Side-chain edits to a helical minibinder against an ASCH domain protein

A tyrosine, set in a loop between a lysine and a glutamate, marked the site studied on an ASCH domain-containing protein from Hyphomicrobiales. All complexes described here were modelled, and the binding outcomes were predicted from them rather than measured.

The target sequence was: MPDECDAIISIRPNFADAILNGTKTIELRRRIPQIANGSRLWIYATRPTAAVVGVVTITDVDRAHPSEIWQRHKYEVGLDHASFKEYFHGAQEAVAISLEAAERVEPISMSKLRKIRDRFHPPQVLVRLTDSEARALQKLAKR

The starting minibinder, 76 residues long, was: MDREERIRRLLALIRSLLRRMRNAADAFREFLRAARRGRGASPAEVRAYAARSREYFDRRMRDLRSYIARLRELLR

Co-folded model of the target and the binder:
Amino acid sequence: MPDECDAIISIRPNFADAILNGTKTIELRRRIPQIANGSRLWIYATRPTAAVVGVVTITDVDRAHPSEIWQRHKYEVGLDHASFKEYFHGAQEAVAISLEAAERVEPISMSKLRKIRDRFHPPQVLVRLTDSEARALQKLAKR
Amino acid sequence: MDREERIRRLLALIRSLLRRMRNAADAFREFLRAARRGRGASPAEVRAYAARSREYFDRRMRDLRSYIARLRELLR
């Protein structure tokens, strides 16, 4: 578990809610930066919510061809096979991010996020936080 | 991170790992049942899936041994 960190990921509000209520335990991406098991992932819910709404623990990052990801994770991905194929149409790699221990927080607006990181923008994929930024975000989350 | 928080995170990693291994094993068994019924898989495809599954489980077993070793250290 070397190099655990905190990071922020952007997720549409309905999927963010599913993660935070525990019904969605896998987040699917085409690509993400390297990130260690045990890392915390802060969920930024996109428009209209436009806020960090919770945090989860990353328990695994499985990178493989989409067909292998489907075969291993189909019981948890929350998509039918046709929808999965459409999402990964033309892709040579898929990433399944396993999530556990979801915790809701009071929404943390973009204006508050910008006090932690100047010029903060919602991440396109995933953005790692420094230790100082992670501590500040955790403090806001406890309000 | 204090000791008890580290234990809780290790247990979460272990729970998730075991769940993923069970689900992967179930998916492989389902694949084999379909192949035996003549649905879609050649013998070469079965062998390829089995090889990928072995590699996946070998890696997960190494992860599990690592998590258990760390847990034992924290519980001493």
């Amino acid at each position: 578990m070397p190099d655990e960190c905190d990071a922020i990921i952007s997720i549409r509000p309905n999927f963010a809610d599913a993660i935070l209520n525990g019904t969605k335990t896998i987040e699917l991406r085409r690509r993400i930066p390297q990130i260690a098991n045990g890392s915390r992932l802060w969920i930024y819910a996109t428009r209209p919510t436009a806020a960090v709404v919770g945090v989860v623990t990353i328990t695994d990052v499985d990178r493989a061809h989409p067909s292998e990801i489907w075969q291993r994770h189909k019981y948890e991905v929350g998509l039918d096979h046709a929808s999965f194929k459409e999402y990964f149409h033309g892709a040579q790699e898929a990433v399944a991010i396993s999530l556990e221990a979801a915790e809701r927080v009071e929404p943390i607006s973009m204006s508050k996020l910008r006090k932690i990181r100047d010029r903060f923008h919602p991440p396109q994929v995933l953005v790692r936080l420094t230790d100082s930024e992670a501590r500040a975000l955790q403090k806001l989350a406890k309000r | 991170m204090d000791r008890e928080e580290r234990i809780r995170r290790l247990l979460a990693l272990i729970r998730s790992l075991l769940r993923r291994m069970r689900n992967a094993a179930d998916a492989f068994r389902e694949f084999l049942r379909a192949a035996r019924r003549g649905r879609g898989a050649s013998p070469a495809e079965v062998r390829a899936y089995a090889a990928r599954s072995r590699e996946y489980f070998d890696r997960r077993m190494r992860d599990l041994r690592s998590y258990i070793a760390r847990l034992r250290e924290l519980l001493r």

Helix 1 of the binder ran from the target's N37 and G38, across strand residues T59, D60 and E100, to that tyrosine, Y75, and its neighbours K74 and E76. Helix 2 met the target's helical residues E68, Q71 and R72 and also reached N37. Each variant was made from the best design so far, called the current lead.

The first edit, L13G, removed a helix 1 leucine that rested against the target's N37 and T59. It was flagged for a large predicted loss of affinity. No reliable bound arrangement emerged. Glycine has no side chain to fill the space and also destabilises helices, and either effect could have contributed.

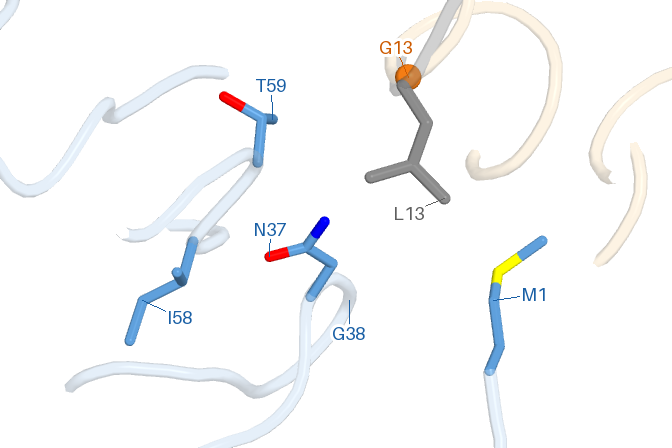
L13G laid onto the earlier design's pose, with the old side chain in gray, the new residue in orange and target residues, including N37, G38 and T59, in blue. These views use one predicted model apiece and draw its polar contacts as dashes; the text counts only contacts that most of the models share.

R19L and N23D were made together on helix 1, where R19 formed salt bridges with the target's E76 and E100, and N23 touched Y75 and hydrogen-bonded to E76. The prediction classed the pair as affinity-reducing. The binder could not be placed with confidence. Removing a positive charge and adding a negative one beside glutamates was probably unfavourable, although the two effects could not be separated.

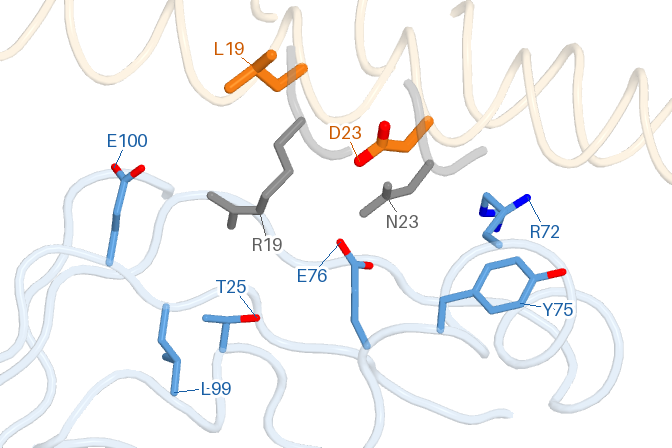
R19L and N23D, with target residues including Y75, E76 and E100.

A27V enlarged a helix 1 alanine that only grazed the target's Q71, K74 and Y75. Predicted binding went down relative to the current lead. The valine settled against K74 and Y75, while the binder's N23 lost its packing with Y75. The branched side chain may have disturbed the local fit, and valine also suits a helix less well than alanine.

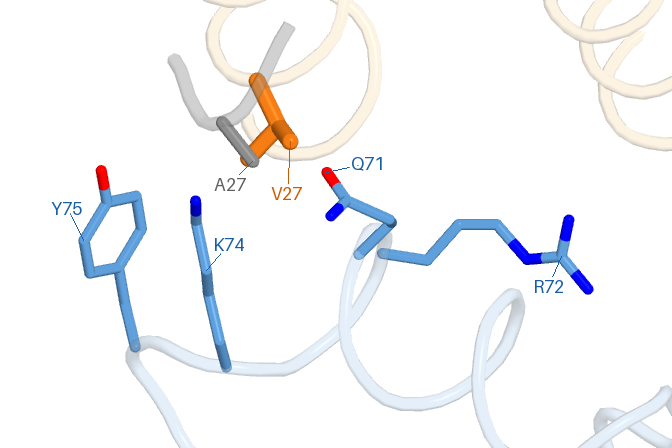
A27V beside target residues Q71, R72, K74 and Y75.

F31Y added a hydroxyl to a helix 1 ring that had no consistent contact with the target. The variant was expected to bind about as well as before. The tyrosine found no lasting partner either, which probably explained the indifference, although the binder's N23 lost its hydrogen bond to the target's E76.

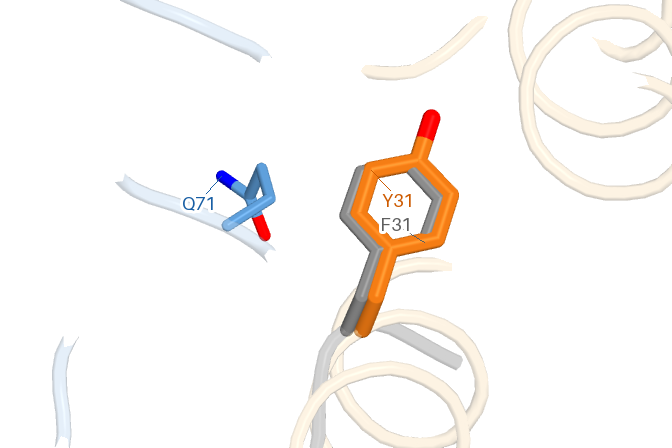
F31Y, shown with target residue Q71.

S16W replaced a helix 1 serine that lay against the target's T59 and hydrogen-bonded to it. The model flagged a large loss of affinity and gave no dependable pose. The helix apparently passed too close to the target's strand here to accommodate an indole ring.

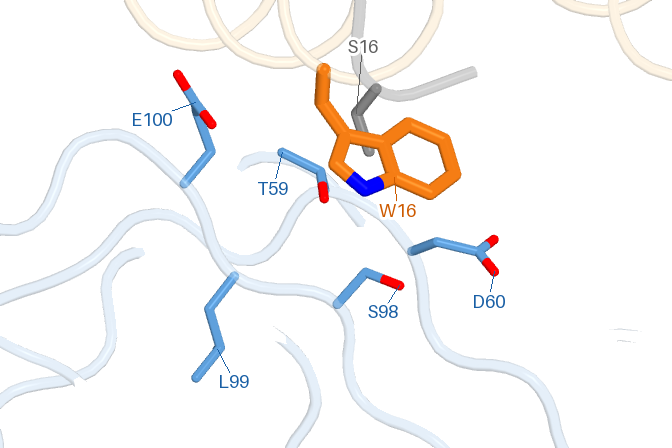
S16W, with target residues including T59, S98 and E100.

L11R put a charge on helix 1 in place of a leucine that made no regular contact with the target. It was classed as strongly affinity-enhancing in the prediction and was carried forward. The arginine did not engage the target either, but other contacts shifted. The binder's L13 reached the target's G38, the binder's R20 left the target's D60 for I26 and E76, and the binder's N23 came off Y75. Added positive charge may have suited the acidic site, but the contacts did not explain so large a gain.

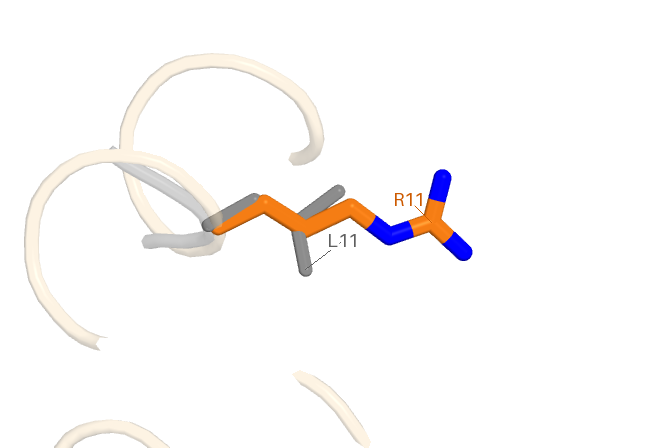
L11R, with no target residue close enough to be drawn.

Y49F removed the hydroxyl from a helix 2 tyrosine lying against the target's Q71. Computed binding stayed level with the current lead, and the edit was not kept. Phenylalanine preserved the packing, suggesting that the ring sufficed. Elsewhere, the binder's R19 lost its salt bridge to the target's E76.

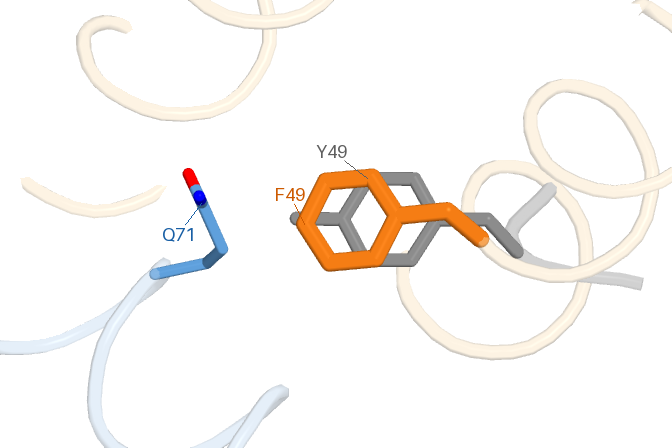
Y49F beside target residue Q71.

R9L replaced a helix 1 arginine that formed a salt bridge with the target's E4 but also pressed against its like-charged R40. The edit was predicted to make the design bind better, and it joined L11R in the current lead. Leucine lay against the target's G38. Relief of charge repulsion plausibly outweighed the loss of the E4 bridge, along with contacts from the binder's R19 to E76 and from its R20 to I26 and S98 on the target.

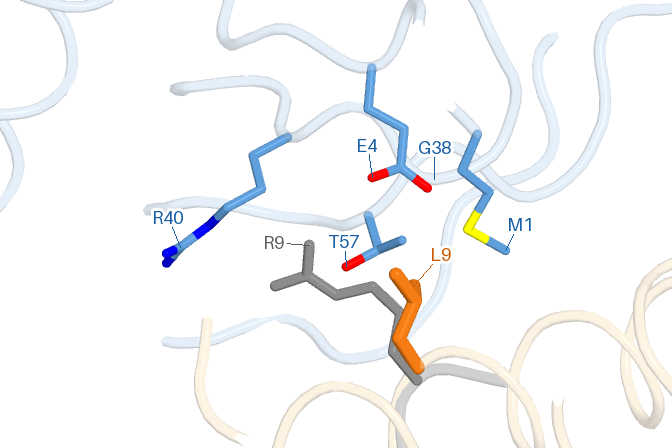
R9L, with target residues including E4, G38 and R40.

Y56R exchanged a helix 2 tyrosine that sat against the target's D62 and R72. It was flagged for a large predicted drop in affinity. The model found no convincing placement for the binder. Although arginine could in principle have paired with D62, it probably sacrificed a flat packing surface and brought positive charge too near R72.

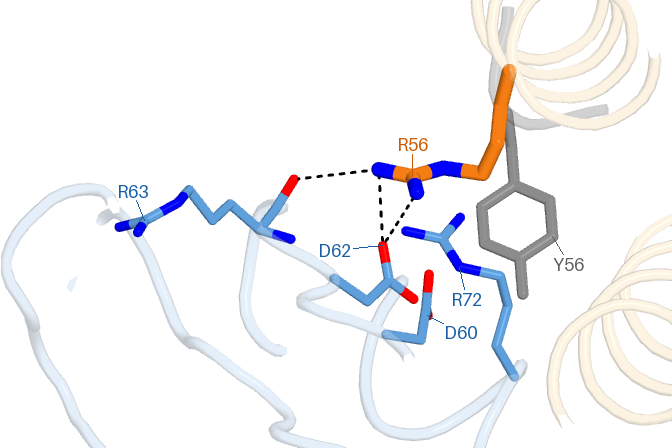
Y56R, shown with target residues D60, D62, R63 and R72.

Y67I, further along helix 2, replaced a tyrosine hydrogen-bonded to the target's N37. The prediction classed it as strongly affinity-reducing. Isoleucine made no stable contact, and the binder's L13 and A24 lost their packing with the target's N37 and R72, respectively. Some earlier contacts returned, including salt bridges to the target's D60 and E76, without compensating. The tyrosine's reach and hydroxyl may have held this end of the interface in place.

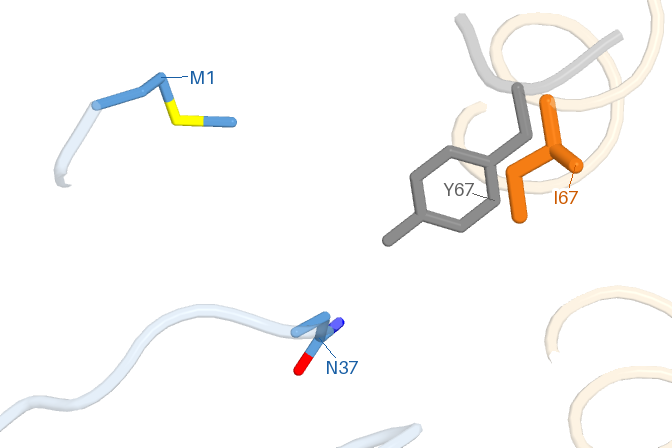
Y67I, shown with target residues M1 and N37.

A12I and R52H were introduced together. On helix 1, A12 had only brushed the target's T59, while on helix 2, R52 lay against the target's E68 and formed a salt bridge with it. Predicted binding rose relative to the current lead, and both edits were kept. Isoleucine lightly touched the target's T59, E100 and A101, and histidine stayed against E68 with a hydrogen bond. The binder's R19 regained its bridge to E76, while its A27 left Q71. Added hydrophobic surface or a more compact partner for E68 may have helped, but neither edit was tested alone.

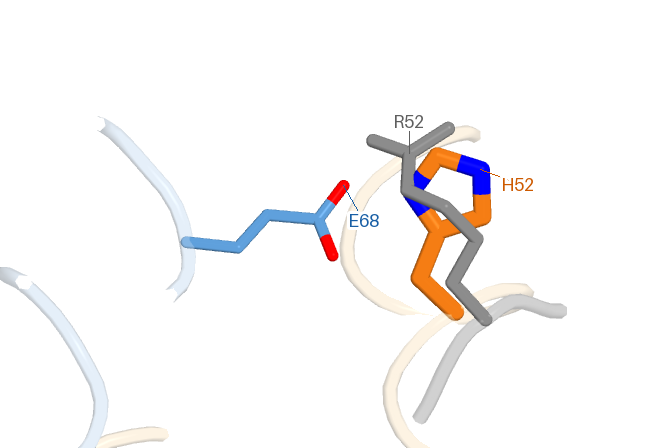
R52H beside target residue E68.

S16A returned to the helix 1 serine, which now touched the target's T59 and E100 and still hydrogen-bonded to T59. The variant was expected to bind much as the current lead did, and serine was retained. Alanine kept the packing without the hydrogen bond, and the binder's L13 and A27 gained contact with the target's G38 and R72, respectively. Taken with S16W, this suggested that small size mattered more than the hydroxyl.

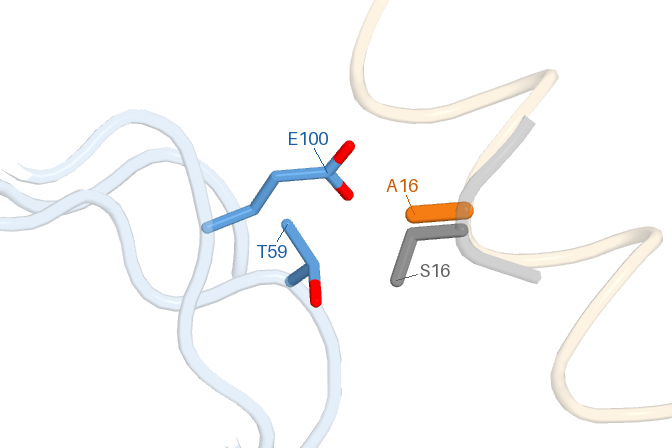
S16A beside target residues T59 and E100.

R20K and R70Q changed a helix 1 arginine that skimmed the target's S98 and a helix 2 arginine that leaned on its M1. The pair was flagged as making little predicted difference to affinity and was not adopted. Lysine formed a salt bridge with the target's E76 and a hydrogen bond with S98, glutamine lost M1, and the binder's R6 paired with the target's E4. Gains and losses may have cancelled, or the new polar contacts may have offered little over contact with water.

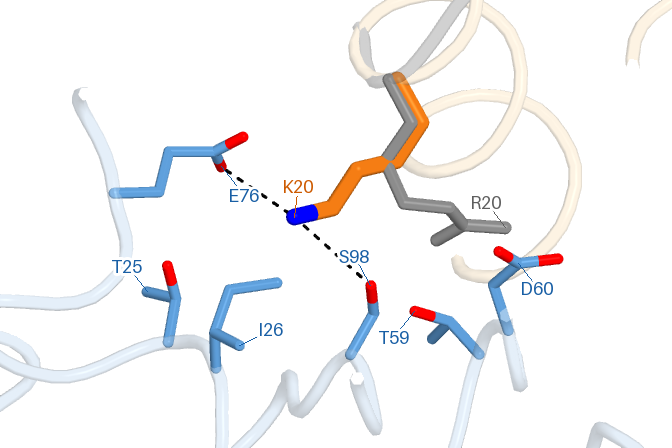
R20K, with target residues including D60, E76 and S98.

Y49F was tried again, now that the helix 2 tyrosine touched the target's E68 as well as Q71. Modelled binding was flat against the current lead, which kept its tyrosine. Phenylalanine held the same partners, again suggesting a dispensable hydroxyl, and the binder's R19 once more lost its bridge to the target's E76.

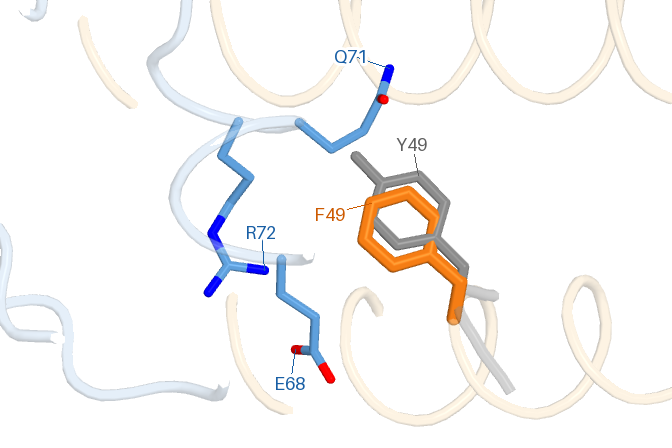
Y49F, shown with target residues E68, Q71 and R72.

A24K lengthened a helix 1 alanine that was tucked against the target's R72. The edit was predicted to make the design bind far worse. No trustworthy complex was obtained. A long, positive side chain probably both crowded and repelled the arginine.

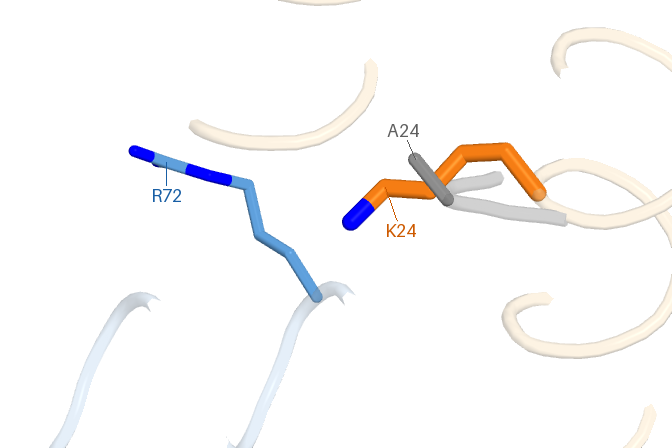
A24K beside target residue R72.

E30R reversed the charge of a helix 1 glutamate that formed a salt bridge with the target's K74 and both touched and hydrogen-bonded to Y75. It was flagged as roughly neutral for predicted affinity and was not kept. Arginine retained only the packing with Y75. The binder's N23 gained packing with the target's E76, as did its A27 with R72 and Y75, while its R19 lost the E76 bridge. The added packing may have offset the lost polar contacts.

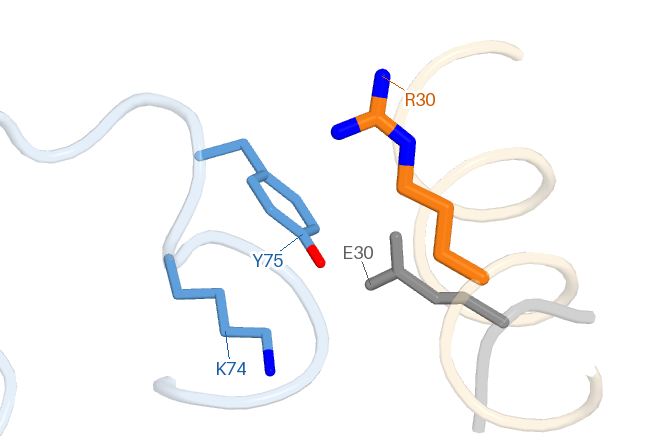
E30R beside target residues K74 and Y75.

The best design overall carried R9L, L11R, A12I and R52H. Its interface was modelled with confidence, and it was predicted to bind far better than the starting design.

Its sequence was: MDREERIRLLRILIRSLLRRMRNAADAFREFLRAARRGRGASPAEVRAYAAHSREYFDRRMRDLRSYIARLRELLR

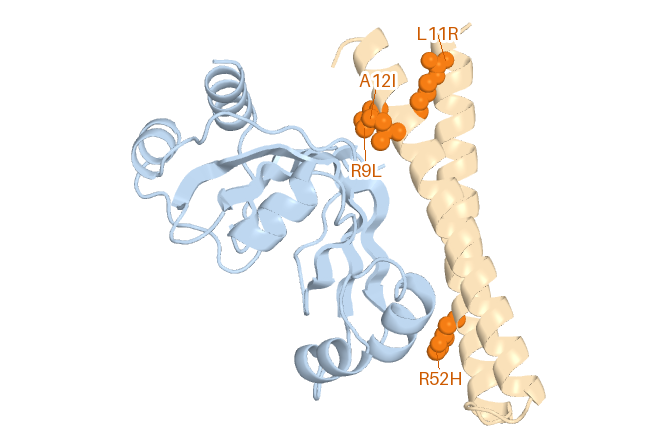
The whole final complex, with the target in pale blue, the binder in pale orange and the side chains that differ from the start as orange spheres.

On binder helix 1, the predictions favoured leucine at position 13 against the target's N37 and T59, and leucine over arginine at position 9, near the target's R40. They favoured small side chains where the helix appeared to run close to the target: serine or alanine at 16, and alanine at 24 and 27. Facing the target's E76 and E100, the binder's R19 and N23 were preferred as a pair to leucine and aspartate, although the salt bridge to E76 came and went without tracking the outcome. Arginine was strongly preferred to leucine at 11, despite lying outside the contact surface.

On binder helix 2, the predictions favoured tyrosine at 56, against the target's D62 and R72, and at 67, hydrogen-bonded to N37. Either tyrosine or phenylalanine served at 49, and histidine at 52 was favoured in combination with isoleucine at 12. The binder's R60 contacted the target's D60 and V61 but was never edited, while binder positions 20, 30, 31 and 70 tolerated the edits tried. The predictions weighed most heavily against stripping the side chain from position 13, placing bulk at 16, giving up the tyrosine at 56 or 67, and pointing a long, positive side chain at the target's R72.